# Reading the interface between a minibinder and a WYL domain-containing protein

The starting design is a helical minibinder of 91 residues, set against a WYL domain-containing protein. All structures and outcomes here are computed rather than measured, so read each effect on binding as a prediction.

Target sequence: MKKDDFIKQVDKCGDAIITYRSQNSRRLKYNVCTLDFDNKYIQSKRNRAKPSSNQVLLFCWDTDSYRLLTPANVTSIVPLSAILKNDRIT

Starting binder: SEAMAQLDAMQREMMRYLSPEVRKIVRPIFDRVRREVRRAAGSGRPMSSRALHRHLTAHIRDTMGDSADGIKVVSAAIAAHRRWRKKKAAQ

Predicted structure:
């Protein structure tokens, strides 16, 4: 997907489950990520890396680390809240 | 220990999102992490809240891979960890 569309969709989710194809193995991988780097619960070192024109920097909650993702390799974006919304058993 | 209390609280919270079949897969993962928490405490280097979360999610990913159930369990762990941190911040 295009970089601008990717950023818009991740921003809309707040916290997003991002599925993508690994560039090395071509296998599907996922991370649970945010663009909200000012979130008070992010304890990892502030990232000053400069992504290339085809990359986006995200913080990944599942690995507790920053990651550069390539929007062209992304296959789906789903809000974290959607996975948790209706699944409780009372 | 504090790490032990966190793990028990997260397990309780996470299980609420999971089907009985997925709970059977996840329970051994929690048992393994519980042993690691006890070992760290016994060595005089108790596991921090951040380290516990990283270890738990790593074991989930190792066991369940990129399956739909695995993604849901990791997502539930993230939510449970956030709830724990909010609770501790309020104290």
């Amino acid at each position: 997907m295009k970089k601008d569309d990717f950023i818009k969709q991740v921003d809309k989710c707040g916290d997003a489950i991002i599925t993508y194809r690994s560039q090395n193995s071509r296998r599907l991988k996922y991370n649970v990520c945010t663009l909200d780097f000012d979130n008070k619960y992010i304890q990892s070192k502030r990232n000053r890396a400069k992504p290339s024109s085809n990359q986006v920097l995200l913080f990944c909650w599942d690995t507790d680390s920053y990651r550069l993702l390539t929007p062209a390799n992304v296959t789906s974006i789903v809000p974290l809240s959607a996975i948790l919304k209706n699944d409780r058993i009372t | 220990s504090e790490a032990m209390a966190q793990l028990d609280a997260m397990q309780r919270e996470m299980m609420r999102y999971l089907s009985p079949e997925v709970r059977k897969i996840v329970r051994p993962i929690f048992d393994r992490v519980r042993r690691e928490v006890r070992r760290a405490a016994g060595s005089g280097r108790p596991m921090s809240s951040r380290a516990l979360h990283r270890h738990l999610t790593a074991h989930i990913r190792d066991t369940m891979g990129d399956s739909a159930d695995g993604i849901k369990v990791v997502s539930a762990a993230i939510a449970a960890h956030r709830r724990w941190r909010k609770k501790k911040a309020a104290q």

The binder's helix 3 makes mostly polar contacts, with R50, R54 and R61 forming salt bridges to the target's acidic D62 or D64. Helix 4 lays I71, V74 and I78 across a greasier surface that includes target I17, Y30, V32 and W61, then reaches target Y41 through R85. From helix 1, binder Y17 rests on target L84 and R88.

Each mutant is built on the best design so far, called the baseline, and compared with it. Mutations are always in the binder.

## The target-facing sides of helices 3 and 4

With V74R/I78Y/R85T, the predicted interaction with the target suffers badly. In the baseline, V74 leans on target Y30, I78 sits against target V32, W61 and D62, and R85 hydrogen-bonds to the backbone of target Y41. The mutant cannot be placed reliably. Crowding at 74 and 78 or lost reach at 85 could be responsible, but the effects cannot be separated.

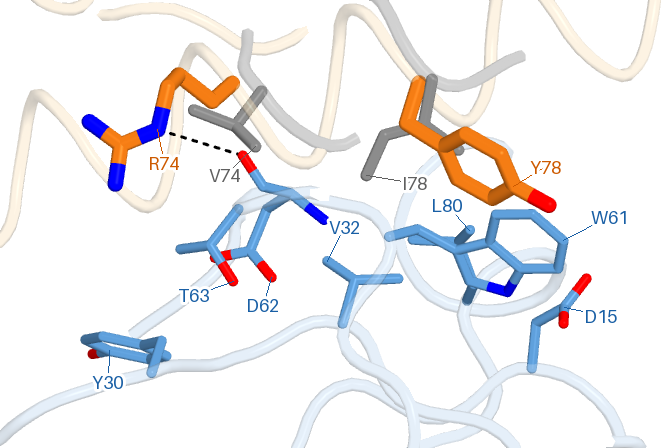
V74R and I78Y near target Y30, V32, W61 and D62, with old side chains in gray, new ones in orange and target residues in blue. The close-ups each come from a single predicted structure, whose polar contacts are dashed; the discussion ignores those that don't recur across predictions.

Carrying I71F, the modeled complex appears far less stable than the baseline. This helix 4 isoleucine fits against target I17 and Y30, and with phenylalanine there, no convincing binding mode emerges. A broad, rigid ring may be a poor shape for the site, even though it is also hydrophobic.

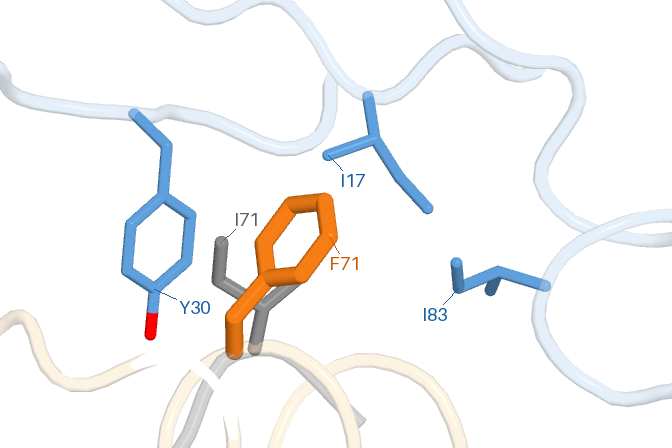
I71F beside target I17, Y30 and I83.

If R50N/R54T/G70W is tested, it is expected to come out far behind the baseline. It removes the helix 3 arginines that pair with target D64 and puts tryptophan on helix 4, where glycine only grazes target Y30. Lost charge and added bulk are both plausible causes, with no dependable structure to decide between them.

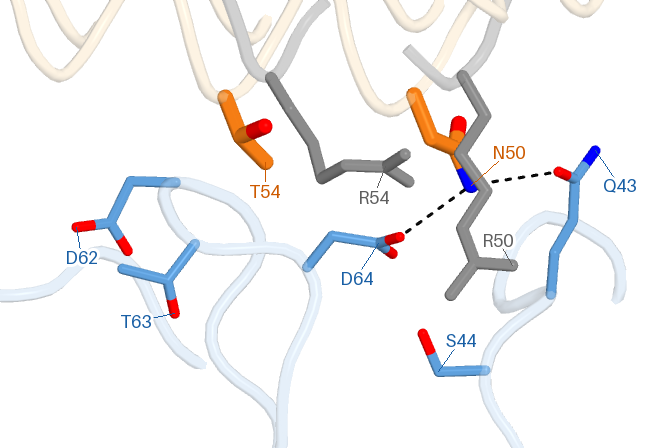
R50N and R54T near target Q43, S44 and D64.

V74E/A76I/K86R, all on helix 4, appears highly detrimental to predicted binding. Originally, A76 and K86 only brush target L84 and Y41, respectively, while V74 presses on target Y30. A carboxylate on that nonpolar face could be costly, but the mutant's placement is uncertain and no single mutation can be blamed.

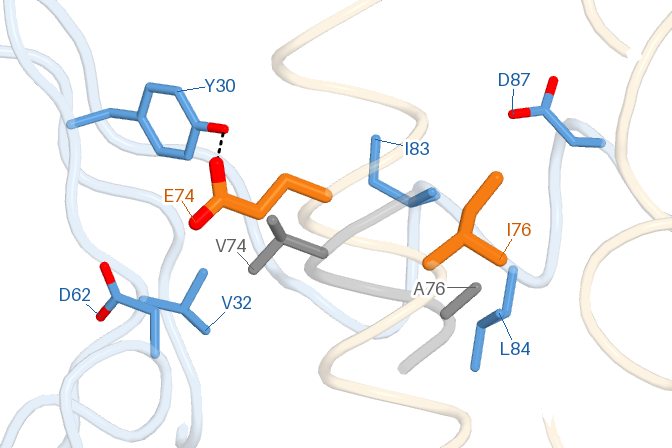
V74E and A76I with target Y30, D62, I83 and L84.

Our model suggests that R50F has little effect on recognition of the target. Phenylalanine keeps arginine's contact with target Q43 but gives up the hydrogen bond to target S44 and the salt bridge to target D64. Those polar links may contribute little, or the ring may compensate. The starting design remains the baseline.

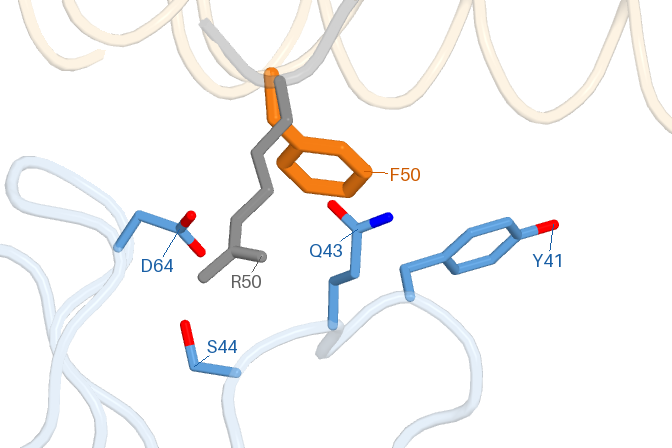
R50F near target Q43, S44 and D64.

The modeled complex suggests that S75D greatly loosens binding. This helix 4 serine lies just at the edge of contact with target I17, V32, L80, I83 and L84. Aspartate pushes against target L80 and I83, and the binder shifts, bringing its A79 onto target L84 and taking its Y17 off. The likely cost is stripping water from a charge in hydrophobic surroundings.

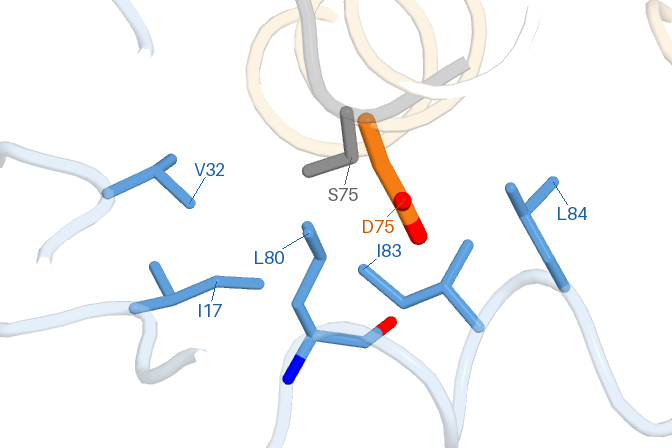
S75D among target I17, V32, L80, I83 and L84.

## Around the target's Y30 and D62

With R61H on helix 3, the predicted interaction benefits. Histidine stays against target Y30, loses arginine's hydrogen bond to that backbone, and trades the salt bridge with target D62 for a hydrogen bond. Meanwhile, binder G70 gains a backbone hydrogen bond to target Y30, and binder T57 settles against target D62. The shorter side chain may let its neighbors seat more closely. R61H joins the baseline.

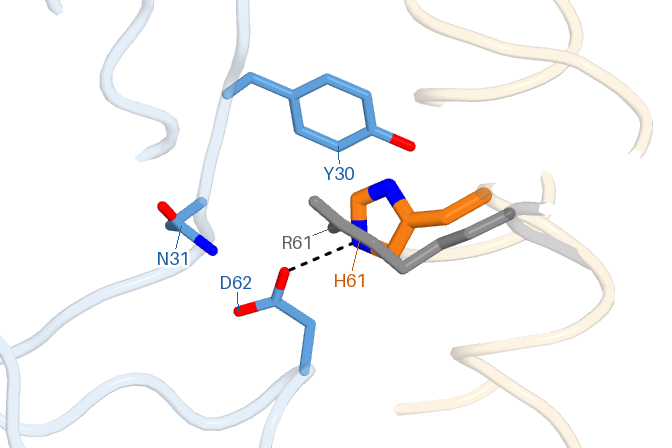
R61H beside target Y30, N31 and D62.

Carrying I78V, the computed complex appears more stable than this new baseline. Valine is one carbon smaller yet still meets target V32, W61 and D62. Binder V74 now reaches target D62 and binder K86 meets target Y41, although binder K72 loses its salt bridge to target D87. The trim may help helix 4 sit more snugly, and I78V is carried forward.

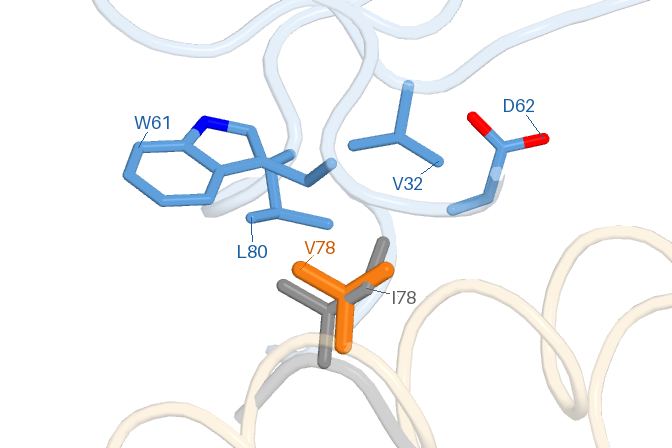
I78V against target V32, W61 and D62.

If I71R is tested, we expect it to finish about level with the baseline. Arginine preserves the contacts with target I17 and Y30, presumably through its flexible hydrocarbon stem. Elsewhere, binder D66 picks up target L28 while binder R82 leaves target W61. The baseline keeps isoleucine.

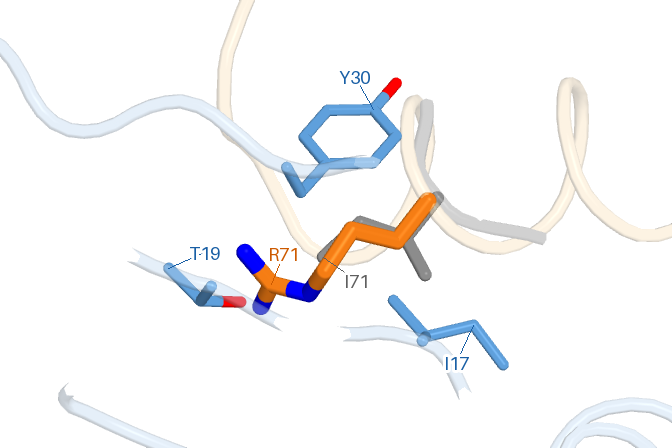
I71R near target I17, T19 and Y30.

## The flanks of the interface

Y17D appears inconsequential for predicted binding. Tyrosine rests on target L84, whereas aspartate only skims target N86 and R88. This helix 1 contact therefore seems dispensable, but the mutation is not adopted.

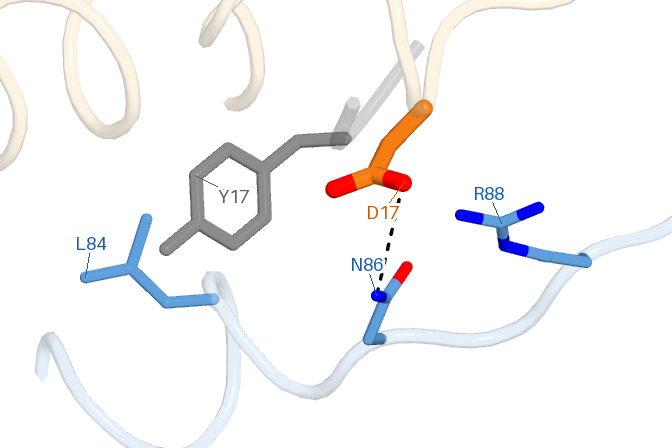
Y17D near target L84, N86 and R88.

Our model suggests that H53R on helix 3 hinders recognition of the target. Arginine keeps the hydrogen bond to the backbone of target W61, lies against that residue and adds a salt bridge to target D64. Other contacts form too, but binder R54, I71 and R82 lose packing against target D64, I17 and W61, respectively. The local gains may come at the expense of the wider fit, and H53 stays.

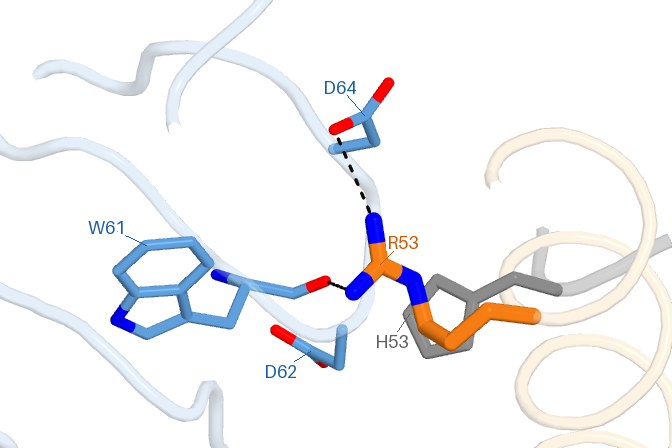
H53R beside target W61, D62 and D64.

The modeled complex suggests that K86A leaves binding essentially unchanged. Alanine, near the end of helix 4, gives up most of lysine's contact with target Y41, and binder R85 slips off target Q43. These peripheral contacts seem to matter little. The baseline retains K86.

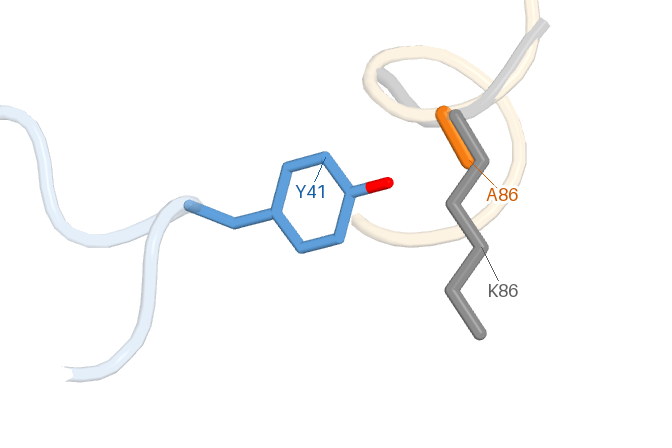
K86A next to target Y41.

## Helix 4 and the loop before it

With D66A/A76L/A79L, the computed interaction benefits. In the loop, alanine keeps aspartate's contact with target Y30 and adds target L28. On helix 4, where both alanines scarcely reached target L84, L76 now meets target I83 and L79 covers target L80 and L84. Burying more nonpolar surface probably outweighs the packing lost at binder R82 and R85, though no mutation can be credited alone. All three enter the baseline.

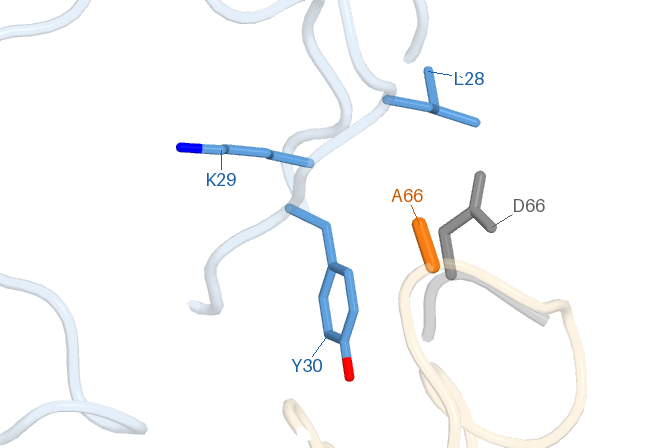
D66A near target L28, K29 and Y30.

Carrying I71F on this updated baseline, the modeled complex appears far less stable. Isoleucine here touches target Y30, and phenylalanine keeps that contact while adding target T19. Binder G65 also gains a backbone hydrogen bond to target Y30. The contacts do not explain the drop, but it echoes the earlier result and suggests that the ring is hard to accommodate.

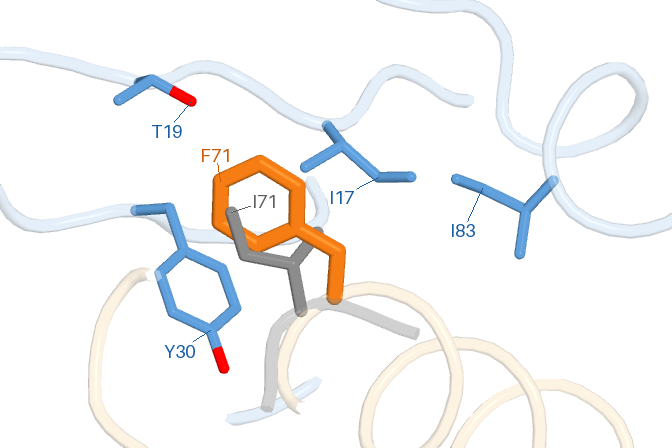
I71F among target I17, T19, Y30 and I83.

If L76H is tested, it is predicted to come out roughly even with the baseline. Histidine lies against target I83 just as leucine does, so this position does not seem to require a strongly hydrophobic residue. Leucine stays.

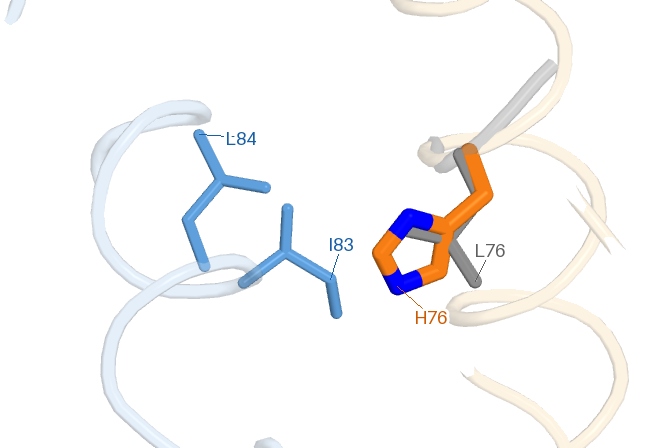
L76H beside target I83 and L84.

R85K appears to make little difference to modeled binding. Lysine, also long and positively charged, reproduces both arginine's contact with target Y41 and its hydrogen bond to that backbone. The baseline keeps R85.

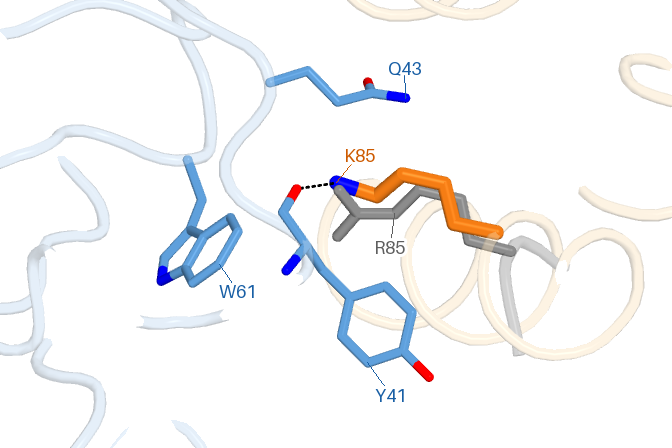
R85K near target Y41, Q43 and W61.

## The interface as a whole

The best design overall carries R61H/D66A/A76L/I78V/A79L. It is predicted to bind far better than the starting design, and its interface is modeled with confidence.

Final binder: SEAMAQLDAMQREMMRYLSPEVRKIVRPIFDRVRREVRRAAGSGRPMSSRALHRHLTAHIHDTMGASADGIKVVSLAVLAHRRWRKKKAAQ

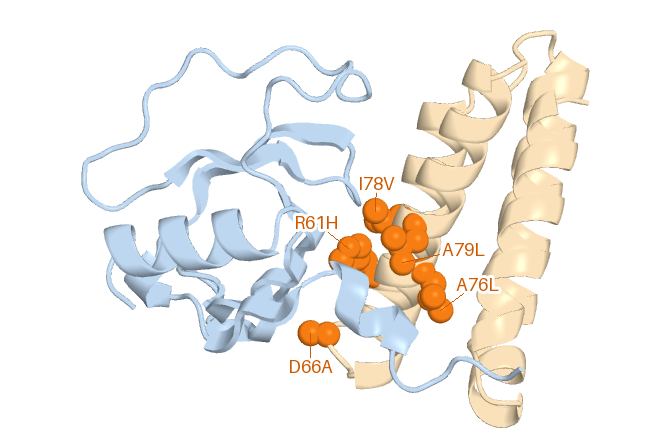
The final complex, with the target in pale blue, the binder in pale orange and the side chains that differ from the start as orange spheres.

The predictions favor a closely fitted helix 4 over the target's hydrophobic surface. That means compact valines at binder 74 and 78, facing target Y30, V32 and W61, and a small, uncharged residue at 75. Position 71 accepts isoleucine or flexible arginine. Alanine at 66 with leucines at 76 and 79 is favored as a set, extending coverage over target L28, L80, I83 and L84, although histidine serves equally at 76.

On helix 3, the predictions prefer histidine to arginine at both 53 and 61, where it hydrogen-bonds to the target's W61 backbone and to D62. A salt bridge is not automatically an advantage beside this acidic patch. Binder positions 17, 50, 85 and 86 each tolerate the substitution tried there alone.

The clearest things to avoid in the binder are phenylalanine at 71 and aspartate at 75. Bulky or charged replacements at 70, 74 and 78 also look risky in the models, though that evidence comes only from combined mutations.